Q: The target is a sigma-70-like protein from Dinghuibacter: MHAIDLEPCVPGEIAADLDLIKRLQRKDLLAYRELIERYYSFVYMMALTLHRDETVADQYVLELFTHAWNHASGMTARGSLRSYFFKLIYAKYQRYVSMLPTIKEMV

The starting antibody Fv is: VH: QVQLVQSGAEVKKPGASVKVSCKASGYTFFYGFAHWVRQAPGQGLEYMGWIFPNGGLTNYAQKFQGRVTMTRDTSISTVYMEVRRLRSDDTAVYYCATDFGKDDVWGQGTLVTVSS VL: DIVMTQSPSSLSASVGDRVTITCRASQNIGNDLHWYQHEPGKAPKLLIYAASTLQGGVTSRFSGSGSGTDFTLTISTLQPEDFATYYCLQDYGQAETFGGGTKVDIK

Computed backbone of the complex, before any changes:
Amino acid sequence: MHAIDLEPCVPGEIAADLDLIKRLQRKDLLAYRELIERYYSFVYMMALTLHRDETVADQYVLELFTHAWNHASGMTARGSLRSYFFKLIYAKYQRYVSMLPTIKEMV
Amino acid sequence: QVQLVQSGAEVKKPGASVKVSCKASGYTFFYGFAHWVRQAPGQGLEYMGWIFPNGGLTNYAQKFQGRVTMTRDTSISTVYMEVRRLRSDDTAVYYCATDFGKDDVWGQGTLVTVSS
Amino acid sequence: DIVMTQSPSSLSASVGDRVTITCRASQNIGNDLHWYQHEPGKAPKLLIYAASTLQGGVTSRFSGSGSGTDFTLTISTLQPEDFATYYCLQDYGQAETFGGGTKVDIK
Repeated sequence: MHAIDLEPCVPGEIAADLDLIKRLQRKDLLAYRELIERYYSFVYMMALTLHRDETVADQYVLELFTHAWNHASGMTARGSLRSYFFKLIYAKYQRYVSMLPTIKEMV
Repeated sequence: QVQLVQSGAEVKKPGASVKVSCKASGYTFFYGFAHWVRQAPGQGLEYMGWIFPNGGLTNYAQKFQGRVTMTRDTSISTVYMEVRRLRSDDTAVYYCATDFGKDDVWGQGTLVTVSS
Repeated sequence: DIVMTQSPSSLSASVGDRVTITCRASQNIGNDLHWYQHEPGKAPKLLIYAASTLQGGVTSRFSGSGSGTDFTLTISTLQPEDFATYYCLQDYGQAETFGGGTKVDIK
């Protein structure tokens, strides 16, 4: 498996991400809608690319956006939200891969 | 305000393991990433990996894959980093850190000395 | 892992000089680039995040520029307290990586 390329952040996206984080920390429902509108496709498509399974991709979307809503205080102001989601998606996939039986055990 | 307090200095022999703790004040710290970084004498900063304590997801830099394990105990607001099969070139100061913008906080560092 | 090539590895400059330090990433990392100041015996200190955003409490003598693969940290008027080693850090990939560092010595 090779690394998944992220679309680079531009200056306007960083400022928008910082604004979203602050508003989410205040439990602003419009910010949550904007977060989903901005990052849904990235989360879904990355999970779908890794797992090749639409049901699992739906689960990633549910889990990660629910986490962002419930725990916005833990979201970084330093990096991009794209990087935040990428790190979590990739680590969830690596954990999944680590739990798969080896080819020897499957035989 | 988040503060990170690390465990004390350790002296180990080659082949042993070391486990460094990093205790955070402020529960909300554990809804973000915790990072580990080291610096060997005369060398630059070296990134080791991160743990996301909510759920325990981890990612290790390629150099440390297979030798490093990061864990957490959320009940005491603590993350741990363990290096196994220590070598003399693992002698370094080890830091934990947050990545929250204006609260970019680092632990005080833990010196681990590996000598025969 | 993404490689960060930092230059120069060291430099000597006088108080009042303009100092420029560069980092090059092995792939496009957008704006996910941060600059740290590090003195031996102390924890690193964040100066600039997201390539160009000044961290709170950091003197405006520090500035950052660049995006994609080429990034620059500038100290406009070097002061005695700026003796330190400076590092770039990328957090675009699943694992972060530091540049090799630039040690700044006063003549």

How does it sit?

A: All structures and outcomes here are a model's predictions, plausible but unverified by measurement. H: and L: mark the antibody's heavy and light chains, each numbered sequentially; unprefixed residues are the target's.

H:Phe33, H:Trp50, H:Phe52 and H:Leu57 cover a helical face including Tyr84, Lys87, Leu88 and Ala91. H:Asp99, L:Asp91 and L:Glu96 form salt bridges with the loop residue Arg78, and L:Glu96 also pairs with Lys87. This is our first working design.

Q: If H:Phe33Trp and H:Leu57Ala were the only differences, would binding stay the same?

A: No, it is predicted to fall sharply. H:Phe33 rests against Tyr84, Lys87 and Leu88, and H:Leu57 against Ala91, Lys92 and Arg95. Tryptophan may crowd one site while alanine underfills the other, but the new pose is too uncertain to tell.

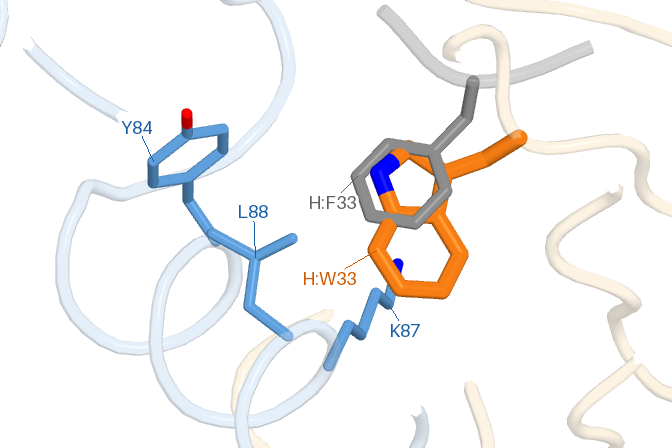
H:Phe33Trp near Tyr84, Lys87 and Leu88, with the old side chain gray, the new orange and the target blue. Dashes in these pictures mark polar contacts in a single prediction; some don't hold up in repeat predictions, and the text doesn't count them.

Q: Is H:Phe52Val with L:Asp91Gly better, worse or a tie?

A: Worse, by prediction. Valine loses the ring's contact with His67 and only grazes Leu88. Glycine keeps the backbone hydrogen bonds to Ser83 and Lys87 but cannot pair with Arg78. Either loss could be responsible.

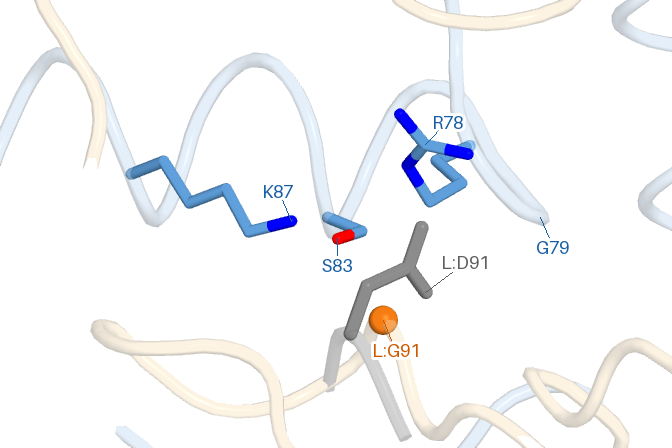
L:Asp91Gly near Arg78, Ser83 and Lys87.

Q: Tighter or looser after L:Asp32Pro and L:Tyr49Asp?

A: Much looser, the model suggests, with no reliable pose. Proline cannot reproduce the aspartate's hydrogen bonds to Ser80, and aspartate lacks the ring that lies against Ala77 and Arg78. Both changes plausibly unsettle the hold on this loop.

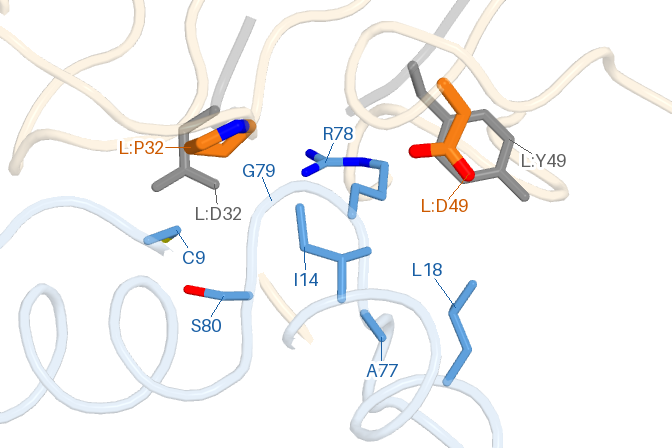
L:Asp32Pro and L:Tyr49Asp near Ala77, Arg78 and Ser80.

Q: Which way do H:Asn54Asp and L:Asn31Ser shift affinity?

A: Upward, in the prediction. H:Asp54 keeps the hydrogen bond and packing with His67, and its carboxylate may be a stronger acceptor. L:Ser31 trades packing on Ile14 for light contact with Cys9 and Ile14. The contacts don't clearly explain the gain. Both mutations enter the working design.

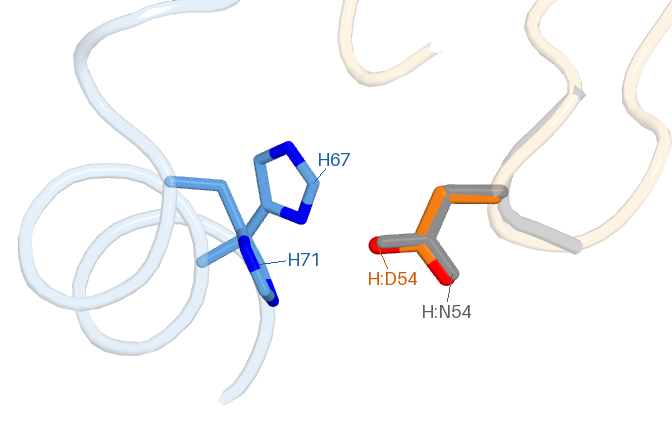
H:Asn54Asp near His67 and His71.

Q: Is H:Phe33Arg with L:Tyr92Ser a gain or a loss?

A: A predicted loss. Arginine gives up Tyr84 and Leu88 and brings positive charge close to Lys87, probably an unfavorable pairing. Serine loses the tyrosine's packing on Pro8. Elsewhere, L:Glu96 loses its salt bridge to Arg78.

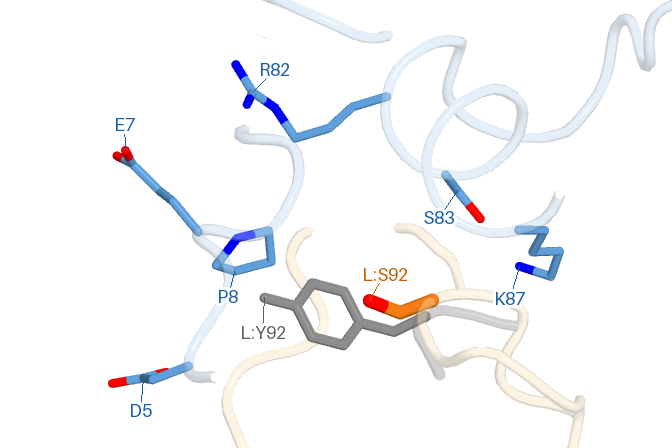
L:Tyr92Ser near Pro8, Ser83 and Lys87.

Q: Would binding hold steady with H:Gly56Arg and L:Gly30Asn?

A: No, a large drop is expected. H:Arg56 keeps the backbone hydrogen bond to Arg95 but puts like charges together. Nearby, H:Gly55 loses its bond to Arg95 and H:Asp54 leaves His67, suggesting a disturbed loop. L:Asn30 also loses glycine's faint contact with Pro8 and Cys9.

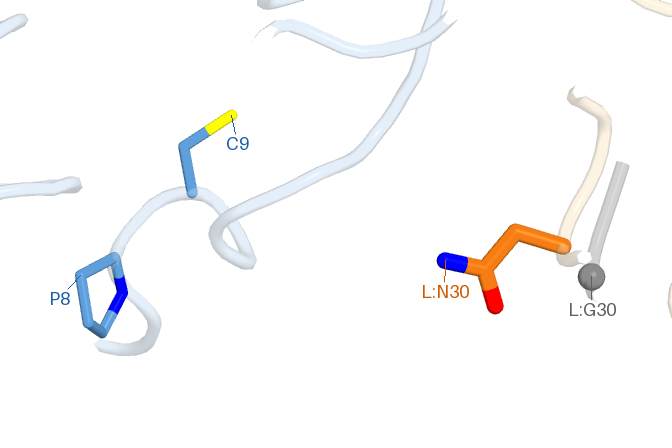
L:Gly30Asn near Pro8 and Cys9.

Q: How would you tag H:Phe33Leu with L:Glu96Leu: better, worse or tie?

A: Worse, as modelled. H:Leu33 only brushes the surface the phenylalanine covers, so hydrophobicity alone may not suffice there. L:Leu96 forfeits salt bridges to Arg78 and Lys87, and a new one from L:Asp91 to Lys87 apparently doesn't compensate.

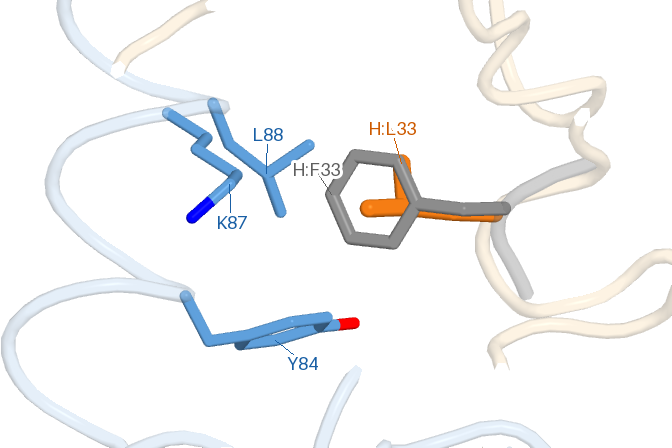
H:Phe33Leu near Tyr84, Lys87 and Leu88.

Q: Do H:Asp99Leu and L:Glu96Asp tighten or loosen binding?

A: Neither, really, in the model. Leucine replaces a hydrogen bond to Thr76 and a salt bridge to Arg78 with packing against both. The shorter L:Asp96 pairs only with Lys87. Packing may offset the lost charge pairs, but the working design stays unchanged.

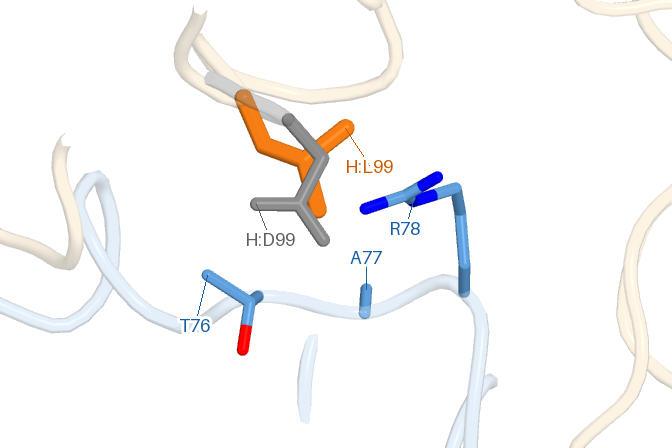
H:Asp99Leu near Thr76, Ala77 and Arg78.

Q: Where does affinity go with H:Phe52Glu and L:Gln94Leu?

A: Steeply downward, by prediction. Glutamate loses His67 and sets a charge against hydrophobic Leu88, likely a poor match. Leucine still contacts Phe86, Lys87 and Tyr90 but cannot make glutamine's hydrogen bond to the Lys87 backbone.

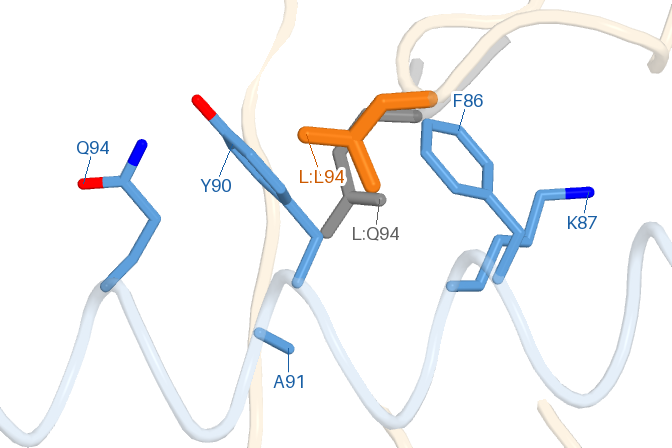
L:Gln94Leu near Phe86, Lys87 and Tyr90.

Q: Gain or loss for H:Gly32Leu with H:Asp99Ser?

A: Seemingly a loss in predicted binding. Leucine presses against Gly74, which glycine only skims. Serine reduces the Arg78 salt bridge to a hydrogen bond and loses Thr76. Since the design with H:Leu99 holds level without that salt bridge, serine's small size or crowding at H:32 may matter more than charge.

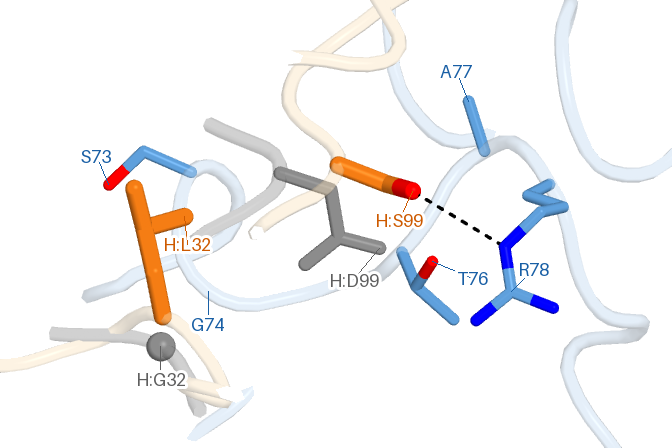
H:Asp99Ser and H:Gly32Leu near Gly74, Thr76 and Arg78.

Q: With only H:Gly32Lys and H:Asp54Ala changed, is binding the same?

A: No, it is computed to be far weaker, and the complex cannot be placed with confidence. Alanine cannot hydrogen-bond to His67 as aspartate does, and lysine may be too long for the space by Gly74.

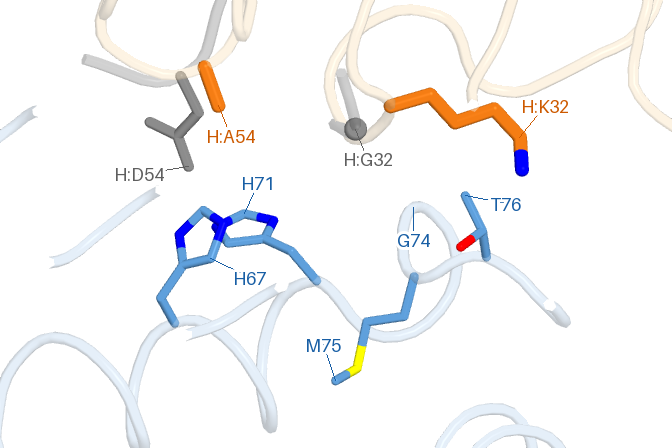
H:Asp54Ala and H:Gly32Lys near His67, His71 and Gly74.

Q: Better, worse or tie for H:Phe100Gln with L:Asp91Ser?

A: Better, the model predicts. Glutamine settles against Ser73 and Gly74, where phenylalanine hardly reaches Ser73, and neighboring H:Gly101 gains a backbone-to-backbone hydrogen bond with Ser73. A flexible polar side chain may suit this spot.

By now L:Asp91 makes only backbone hydrogen bonds to the target, so serine sacrifices no salt bridge. It keeps the bond to Lys87 and loses the one to Ser83, which L:Asp32 picks up. Neither mutation is tested alone, and both join the working design.

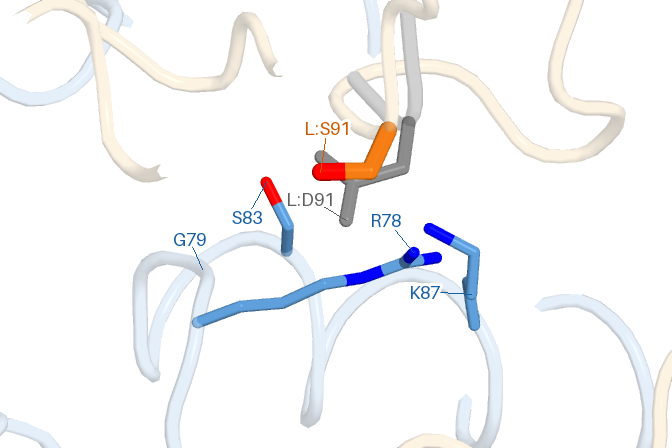
L:Asp91Ser near Arg78, Ser83 and Lys87.

Q: Tighter or looser with H:Phe33Tyr and L:Ser31Asp?

A: Predicted binding is about the same, so neither is kept. Tyrosine preserves the ring's packing and adds a hydrogen bond to the Tyr84 backbone. L:Asp31 stays against Ile14 but loses serine's backbone bond with Cys9. These changes may cancel.

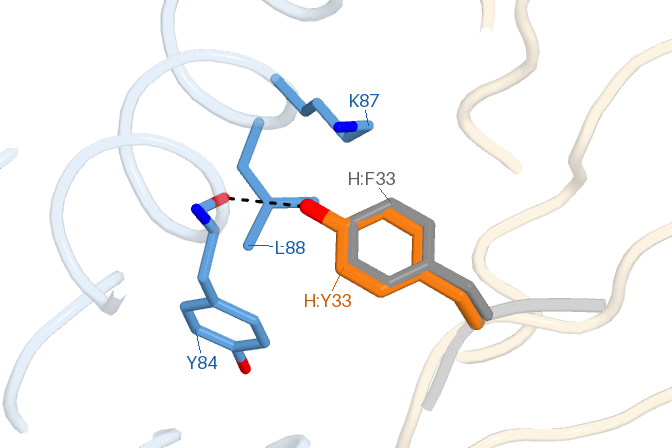
H:Phe33Tyr near Tyr84, Lys87 and Leu88.

Q: In which direction do H:Gly55Glu and H:Gly101Ala move affinity?

A: Neither; modelled affinity is essentially unchanged, as is the working design. Glutamate adds salt bridges to Lys92 and Arg95, while alanine loses glycine's backbone bonds with Ser73 and Ala77. A gain in one loop may pay for a loss in the other.

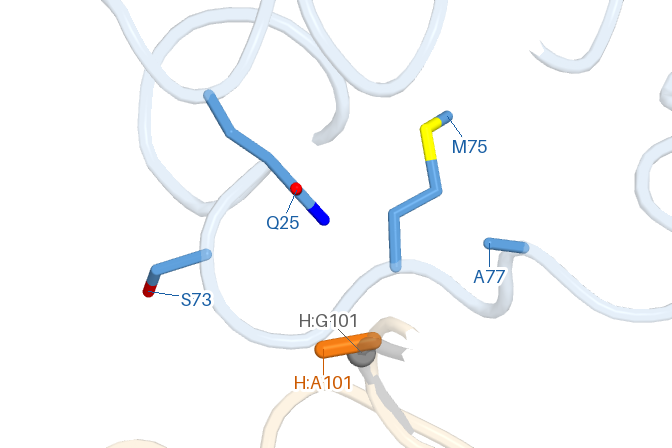
H:Gly101Ala near Ser73, Met75 and Ala77.

Q: Is H:Tyr27Glu with L:Gly30Phe a gain or a loss?

A: A predicted wash, so neither carries forward. H:27 has no lasting target contact either way. Phenylalanine reaches Pro11, but L:Asn28, L:Ser31 and L:Tyr92 lose contacts with Pro8, Cys9 and Leu6 respectively, which looks like an even trade.

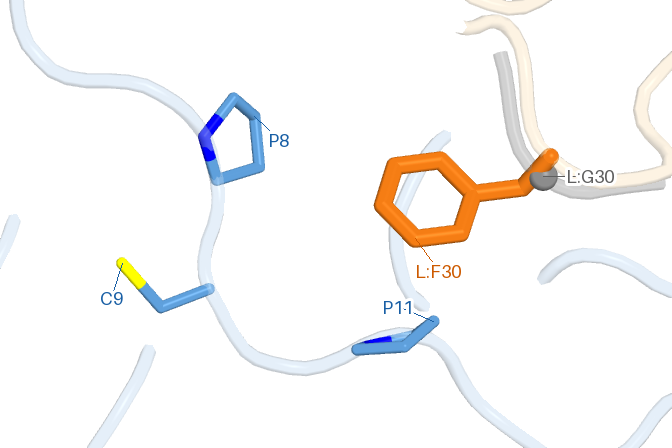
L:Gly30Phe near Pro8, Cys9 and Pro11.

Q: Would binding remain the same with H:Gly55Ala and H:Asp104Ser?

A: Yes, roughly, in the prediction. Alanine keeps the backbone bond to Arg95, and serine gives up only a marginal contact with Arg78. Hydrogen bonds to Ala77 and Ser83 lapse elsewhere at little apparent cost. The working design stands.

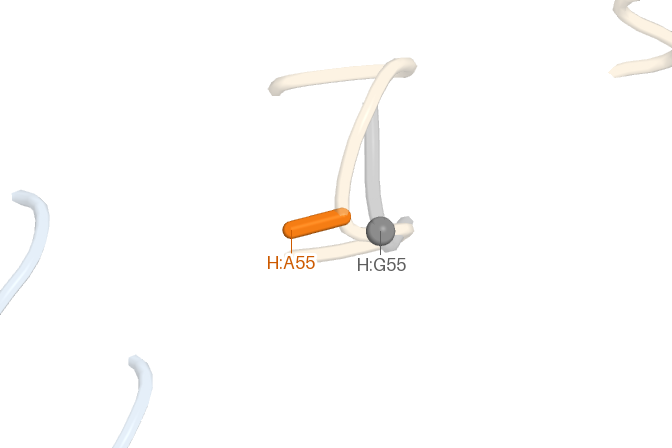
H:Gly55Ala, with no target residue close enough to draw.

Q: Which design is best overall?

A: The one carrying H:Asn54Asp, H:Phe100Gln, L:Asn31Ser and L:Asp91Ser. It has a confidently modelled interface and is predicted to bind far better than the start: VH: QVQLVQSGAEVKKPGASVKVSCKASGYTFFYGFAHWVRQAPGQGLEYMGWIFPDGGLTNYAQKFQGRVTMTRDTSISTVYMEVRRLRSDDTAVYYCATDQGKDDVWGQGTLVTVSS VL: DIVMTQSPSSLSASVGDRVTITCRASQNIGSDLHWYQHEPGKAPKLLIYAASTLQGGVTSRFSGSGSGTDFTLTISTLQPEDFATYYCLQSYGQAETFGGGTKVDIK

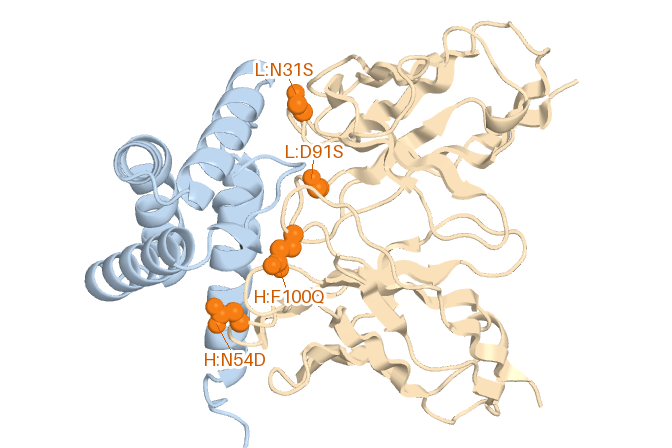
The final complex, with the target pale blue, the antibody pale orange and the changed side chains as orange spheres.

Q: What does this target want from a binder?

A: Mutations come in pairs, so preferences at single positions are inferences. On the helical face, the predictions favor phenylalanine or tyrosine at H:33, phenylalanine at H:52, and retaining H:Trp50 and H:Leu57. They favor aspartate at H:54 for His67 and glutamine at L:94 for the Lys87 backbone.

Around Arg78 and Lys87, they favor an acid at L:96, aspartate or leucine at H:99, and keeping L:Tyr49 and, by Ser80, L:Asp32. Along the target's loops, the favored set is H:Gln100, H:Gly101, L:Ser31 and L:Tyr92, with serine sufficing at L:91. H:27, H:55 and H:104 appear tolerant.

The predictions argue against positive charge beside Lys87 or Arg95, bulk at H:32, tryptophan at H:33, and swapping the interface's aromatic rings for small or charged side chains.